# Design review: a minibinder against a DUF3558 protein

The target is a DUF3558 domain-containing protein from Actinomyces.

Target sequence: MVAAVAVSGAAWWFSRRGPEEPEVPATVCNGLSTAEIEQVVGRRVESENLGRTSSFKYNPDLSCTLAFDRFAFVRIGYINAPWFWSLADTSVREDRLKTDFTSYGWSVEEIELGLDGRSYVTVDPDRNAGDTAYGVWYSESGRTLWVAVFKDDPTVSTDEIKRTTIALLDHLADVVPPIYPMTTDEPSAPAS

Starting binder sequence: MTLEQNIKILKKFAFFVTYMFQLQLEAKKKSGSPDYDPVQNTKDFLEDLISQMGFMIREFEKQ

Predicted structure:
Amino acid sequence: MVAAVAVSGAAWWFSRRGPEEPEVPATVCNGLSTAEIEQVVGRRVESENLGRTSSFKYNPDLSCTLAFDRFAFVRIGYINAPWFWSLADTSVREDRLKTDFTSYGWSVEEIELGLDGRSYVTVDPDRNAGDTAYGVWYSESGRTLWVAVFKDDPTVSTDEIKRTTIALLDHLADVVPPIYPMTTDEPSAPAS
Amino acid sequence: MTLEQNIKILKKFAFFVTYMFQLQLEAKKKSGSPDYDPVQNTKDFLEDLISQMGFMIREFEKQ
């Protein structure tokens, strides 16, 4: 009886764990809808790595990497810090991004998303795939949203990866900020 | 996906997140942020970078 129960239990456990049984949760990246992200990207999410980007005590940041089917990754970063709202802070603003990325030979294009602040998309000019694009939104509140799309599919055009990156940035700008409300203990913005 | 393509993706990923971290750290320094602690900030960044790259390597191995 004991041996038969042990064998039966092991058989049940292995048959329950059939191949590729783990399902991706309905939410990823600390609360983002998996299905909505899949609709924007056009691929299934296979796994996530939710991390911490720094020891920032006043402003918890989002750091999340998603793996998709067919060898694609998305990196999402959100900086929820009033000290980044400075429109004169060139370290995170358009002029620094344009100067640096242009010096690497990458395109930089300002995009209109109907958001406050400024938004940009940049594409790595690698002709083999156009396999990396970066989107950034610098909000007027000092929050910064970054998204990067890494695809290893030479059939995906540069225009397609750019459109996917812009659409993803637009979607994330609606759904990420509510997860990271500003704290009441943050230092005040410099007087305007 | 080839080994060469996997290495290329890892290099682009590491470059991008390092660029973002360097800009973020400089902004915190210039703005006088109370979160500016470059030794601890860099340690946390490197641990996160290693974790994210390890994740990507494990995903490559599933192919």

Every structure and binding outcome here comes from a predictive model, and none has been measured in the laboratory.

## Contacts along the two binder helices

The first mutant combines K8R and N41D. In the starting binder, Lys8 on helix 1 forms a salt bridge with target Asp126, and Asn41 on helix 2 hydrogen-bonds to target Ser55. The mutant outperforms the start in silico and becomes the baseline. Its Arg8 lies against target Ala129, while its Asp41 only grazes target Tyr58. These contacts do not explain the gain.

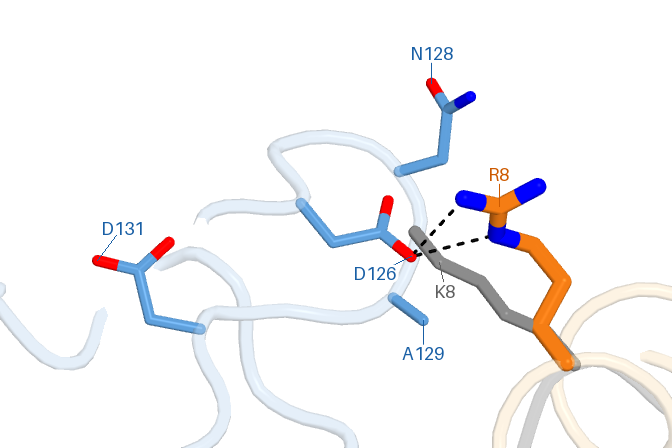
K8R near target Asp126, Asn128 and Ala129, with the old side chain in gray, the new one in orange and target residues in blue. Throughout, dashed lines are the polar contacts of just the one model drawn; a bond that most other predictions lack is treated as absent in the text.

Q52R and E59D both alter helix 2. Binder Gln52 hydrogen-bonds to target Asn49 and Thr65. Binder Glu59 bonds to target Ser47 and touches Ala67 and Phe73, close to the like charge of Glu46. Predicted affinity decreases sharply, and the model cannot place the binder with confidence. Arginine may be too long for the glutamine's polar site, though the shorter acid could also contribute.

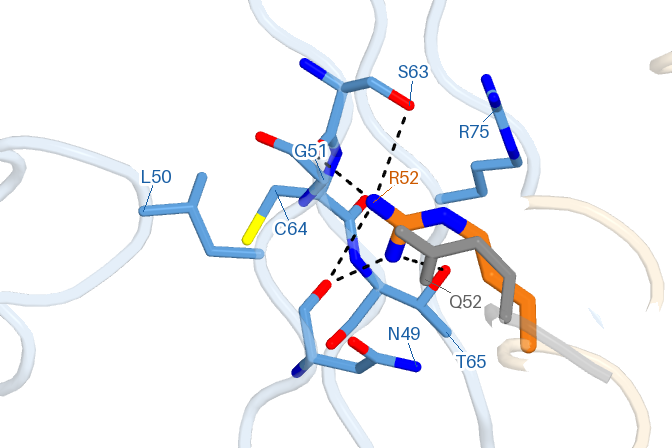
Q52R among target Asn49, Ser63, Thr65 and Arg75.

The next mutant carries F15L, F21M and M56W. Binder Phe15 rests against target Tyr104 and Trp106, binder Phe21 has no consistent partner, and binder Met56 touches target Phe73. By the model, this design is far less likely to bind. Its Leu15 reaches only target Tyr104, its Met21 makes no lasting contact, and its Trp56 stays on target Phe73. Lost aromatic contact at position 15 and excess bulk at 56 are both plausible causes.

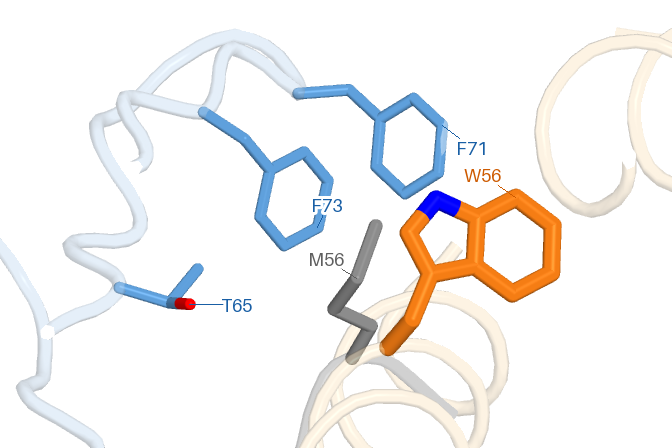
M56W beside target Thr65, Phe71 and Phe73.

I9M, Y19H and Q24W run along helix 1. Binder Ile9 touches target Phe150 and Asp152; binder Tyr19 bonds to target Asp100 and leans on Phe101; binder Gln24 meets target Ile79 and Phe84. The mutant underperforms in silico. Its Met9 and Trp24 add contacts with target Phe73 and Trp83, respectively, but its His19 lacks the tyrosine's hydrogen bond, and its Lys28 leaves target Phe84. Those losses may outweigh the added nonpolar contact.

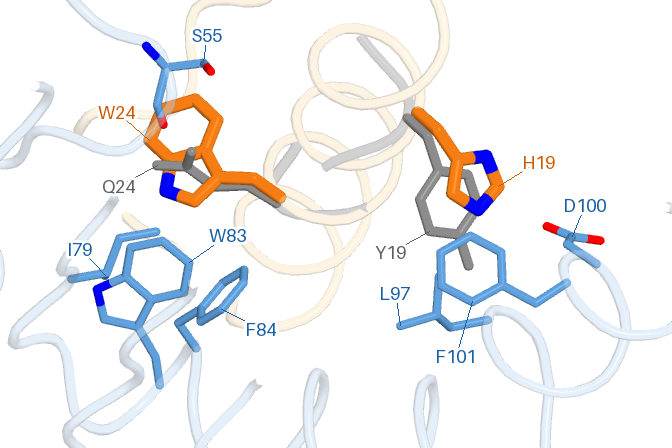
Q24W and Y19H with target Ile79, Trp83, Phe84, Asp100 and Phe101.

V17E, S31N and M56Q replace binder residues that touch target Arg75, Trp83 and Phe73, respectively. Predicted affinity increases, and all three mutations enter the baseline. Binder Glu17 forms a salt bridge with target Arg75 and a hydrogen bond to Trp146. Binder Asn31 bonds to the backbone of target Trp83, and binder Gln56 remains against target Phe73. Giving the arginine an acidic partner in place of valine is an attractive explanation, but no mutant isolates it.

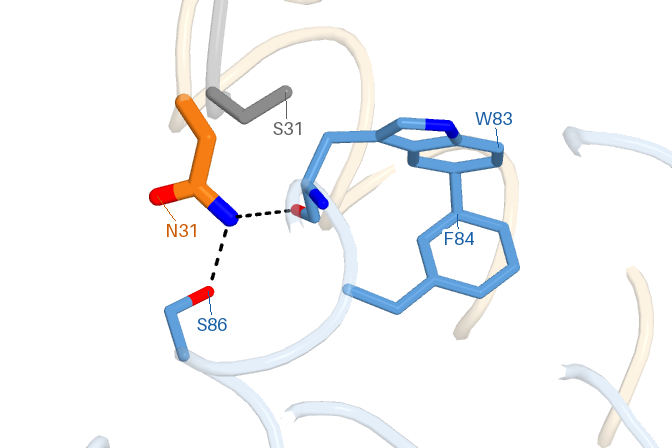
S31N next to target Trp83, Phe84 and Ser86.

## The target's strands and the far end of helix 1

F13Q and F55I remove two aromatic rings. Binder Phe13 lies against target Arg75 and Phe150, while binder Phe55 covers a patch on the target's strands formed by Ser47, Glu48, Asn49, Thr65, Ala67 and Phe73. The pair underperforms the baseline in silico. Binder Gln13 loses target Arg75, and binder Ile55 retains the patch except for Ser47. Either ring may cover its surface better than its replacement does.

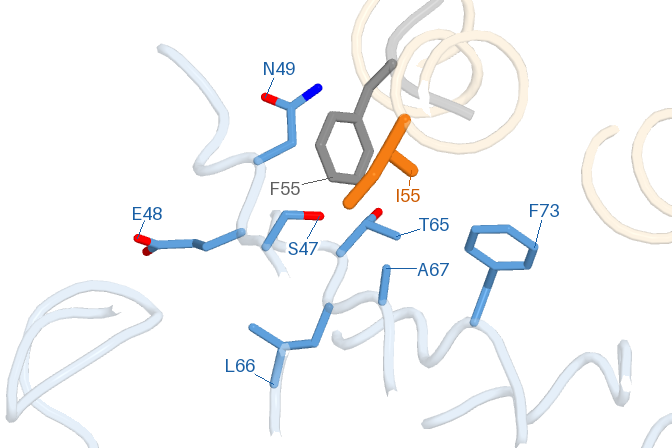
F55I over target Ser47, Asn49, Thr65, Ala67 and Phe73.

F55Q changes the same binder ring, together with R58H, at an arginine that just brushes target Asn49. This time predicted affinity decreases steeply. Binder Gln55 touches only target Asn49, binder His58 has no stable partner, and binder Glu17 loses its bond to target Trp146. A flexible polar side chain probably cannot replace the ring's broad nonpolar face.

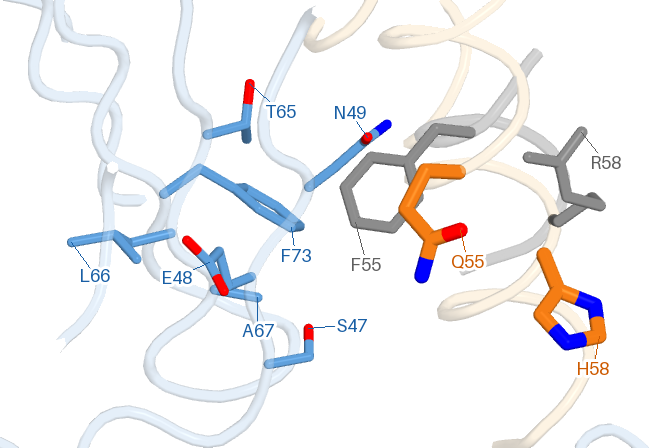
F55Q and R58H with target Asn49, Thr65, Ala67 and Phe73.

L23F and K30R sit late in helix 1, where binder Leu23 touches target Arg93 and binder Lys30 has no regular contact. The model makes this mutant less likely to bind. Its Phe23 stays against target Arg93, while its Arg30 pairs with target Asp89 but also approaches the positive Arg93. Binder Ala27 loses target Phe84. Charge repulsion or the larger ring may offset the new salt bridge.

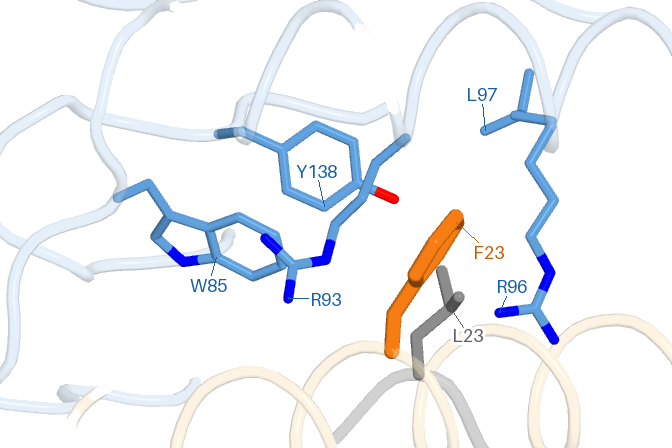
L23F near target Trp85, Arg93, Arg96 and Leu97.

K30G, S33F and Q52H come together. Binder Lys30 is unengaged, binder Ser33 touches target Trp83 from the loop, and binder Gln52 hydrogen-bonds to target Asn49, Ser63 and Thr65. In silico, the mutant underperforms by a wide margin. No reliable binding arrangement emerges, so any cause is conjecture: histidine may break the polar network, glycine may weaken the helix, or phenylalanine may crowd the loop.

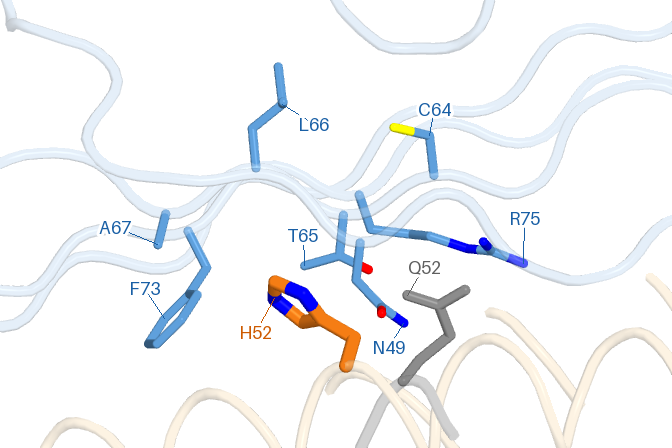
Q52H, with the mutant laid onto the baseline's pose, near target Asn49, Thr65 and Arg75.

N31L alone replaces the binder amide that bonds to the backbone of target Trp83. Predicted affinity decreases. The leucine touches target Trp83 and Ser86, but its side chain cannot hydrogen-bond. As the only mutation, it suggests that a polar contact is worth more here than added hydrophobic surface.

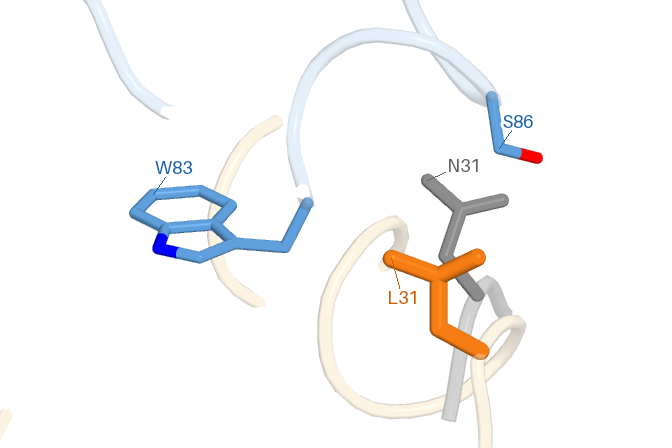
N31L beside target Trp83 and Ser86.

F13D and F55E put acids in place of the binder rings that lie on target Arg75 and Phe150 and on the strand patch. Binding becomes much less likely, by the model. Binder Asp13 keeps its neighbors and gains a salt bridge with target Arg75, but binder Asp48 loses its own bridge to that arginine. Binder Glu55 holds only target Asn49. As with glutamine, uncovering the patch is a likely cost.

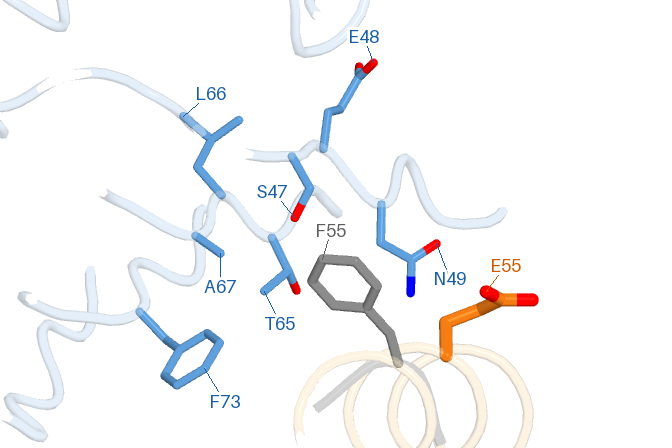
F55E with target Glu48, Asn49, Thr65 and Phe73.

A27L and N31Q enlarge binder Ala27, which touches target Phe84, and binder Asn31, which bonds to the backbone of target Trp83. A large decrease in predicted affinity follows. The binder sits differently, and neither new side chain keeps a contact with the target. This end of the helix may have little room for longer residues, although the two effects cannot be separated.

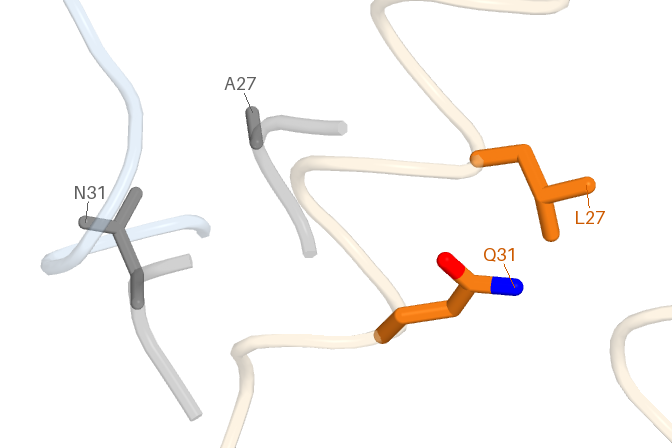
N31Q and A27L, with the old binder laid onto the new pose and no target residue near enough to draw.

## Helix 2 and its flanking contacts

K28E and E59R reverse two charges. Binder Lys28 lies along target Trp83 and Phe84, and binder Glu59 bonds to target Ser47 beside Ala67 and Phe73. The result underperforms the baseline in silico. Binder Glu28 shifts to target Tyr58, while binder Arg59 trades the hydrogen bond for a salt bridge with target Glu46. That bridge may not repay the losses, which include binder Tyr19's bonds to the target backbone.

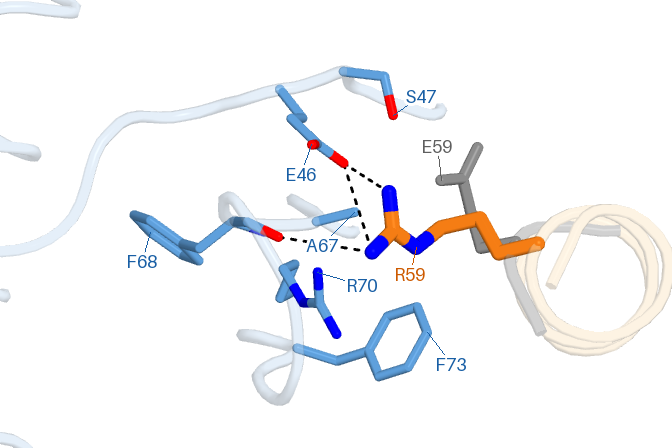
E59R near target Glu46, Ser47, Ala67 and Phe73.

K28L and F55T again change the binder lysine on target Trp83 and Phe84 and the ring on the strand patch. By the model, the mutant is much less likely to bind. Its Leu28 moves to target Phe56 and Tyr58. Its Thr55 bonds to target Asn49 and touches Thr65, leaving the rest of the patch bare. Threonine seems too small and polar for this surface.

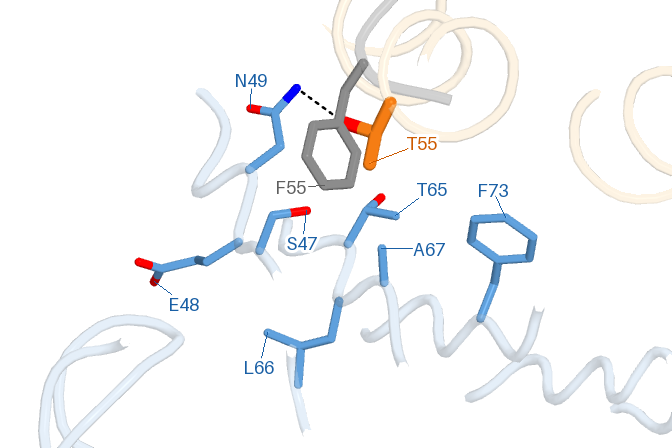
F55T over target Asn49, Thr65, Ala67 and Phe73.

Y19K and Q52T alter two hydrogen-bonding residues. Binder Tyr19 bonds to target Asp100 and the backbone of Arg96 and Leu97, with its ring against Phe101; binder Gln52 bonds to target Asn49, Ser63 and Thr65. Predicted affinity decreases greatly. Binder Lys19 makes only a salt bridge with target Asp100, and binder Thr52 merely touches target Thr65. Lysine lacks the ring and threonine probably lacks the reach, so either could be responsible.

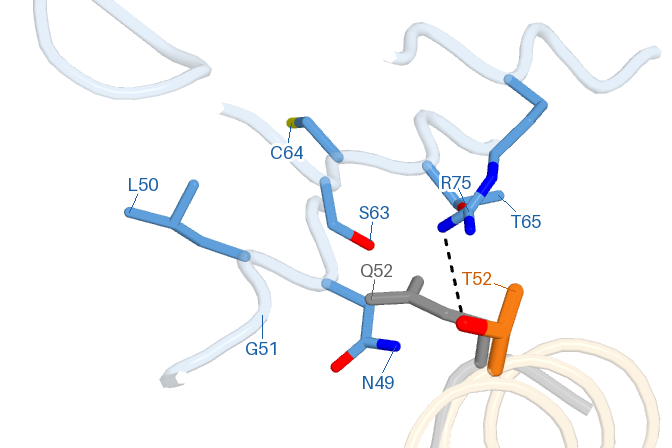
Q52T among target Asn49, Ser63 and Thr65.

M1H and E59V lie near the binder's ends, where Met1 touches target Asp152 and Glu59 meets target Ser47, Ala67 and Phe73. Predicted affinity is essentially unchanged, and the baseline stays. Binder His1 bonds to target Asp152 and touches Phe71. Binder Val59 keeps the nonpolar contacts without the bond to target Ser47. That bond may be dispensable, or the histidine may compensate for it.

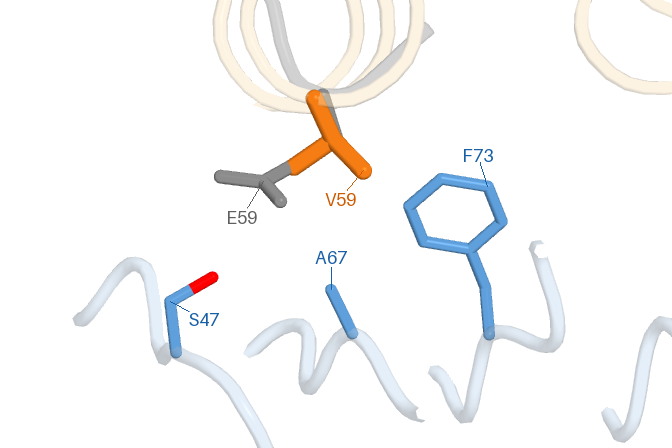
E59V beside target Ser47, Ala67 and Phe73.

E47K reverses the charge of binder Glu47, a helix 2 residue with no persistent target contact. The mutant outperforms the baseline in silico and replaces it. Its Lys47 rests against target Phe56, and farther away its Lys12 gains a salt bridge with target Asp126 while losing contacts with Thr132 and Tyr134. Lysine's long, positively tipped chain plausibly suits an aromatic neighbor better than glutamate does.

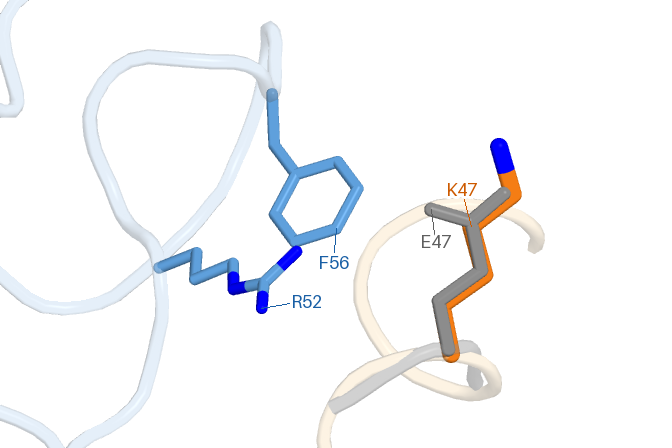
E47K near target Arg52 and Phe56.

## The whole interface

The best design carries K8R, V17E, S31N, N41D, E47K and M56Q. It far outperforms the starting binder in silico, and its interface is predicted with confidence.

Final binder sequence: MTLEQNIRILKKFAFFETYMFQLQLEAKKKNGSPDYDPVQDTKDFLKDLISQMGFQIREFEKQ

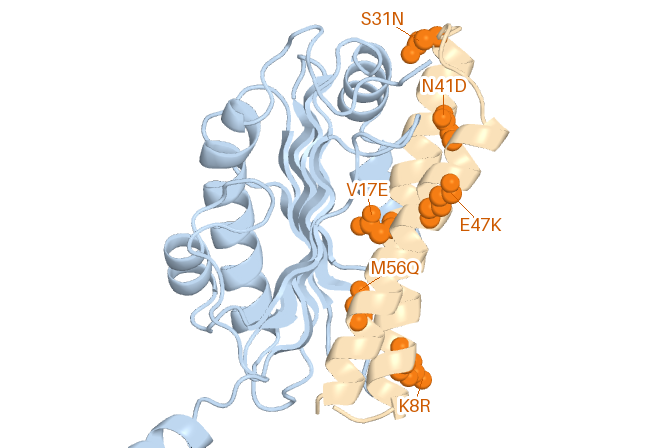
The final complex, with the target in pale blue, the binder in pale orange and side chains that differ from the start as orange spheres.

On helix 2, the predictions favor a broad hydrophobic ring at binder position 55 and glutamine at 52, bonded to target Asn49, Ser63 and Thr65. The mutant with isoleucine at 55 loses less than those with polar residues, and every mutant at 52 fares far worse. Both patterns are consistent, although other mutations always accompany them. Lysine at binder position 47, beside target Phe56, is supported by a single mutation, while position 59 appears to tolerate valine.

On helix 1, the favored binder keeps its aromatic residues: Phe13 against target Arg75 and Phe150, Phe15 against target Tyr104 and Trp106, and Tyr19 against target Asp100 and Phe101. Binder Phe16, never varied, nests among target Tyr134, Trp146 and their neighbors. The predictions also favor a design with an acid at 17 facing target Arg75, a small residue at 27, and asparagine at 31, which in the final complex hydrogen-bonds to target Ser86.

The predictions argue against added bulk at the far end of helix 1, polar replacements for binder Phe55, and giving up a ring or a hydrogen-bond network to gain a salt bridge. They favor new polar contacts that leave the binder's aromatic residues and Gln52 in place.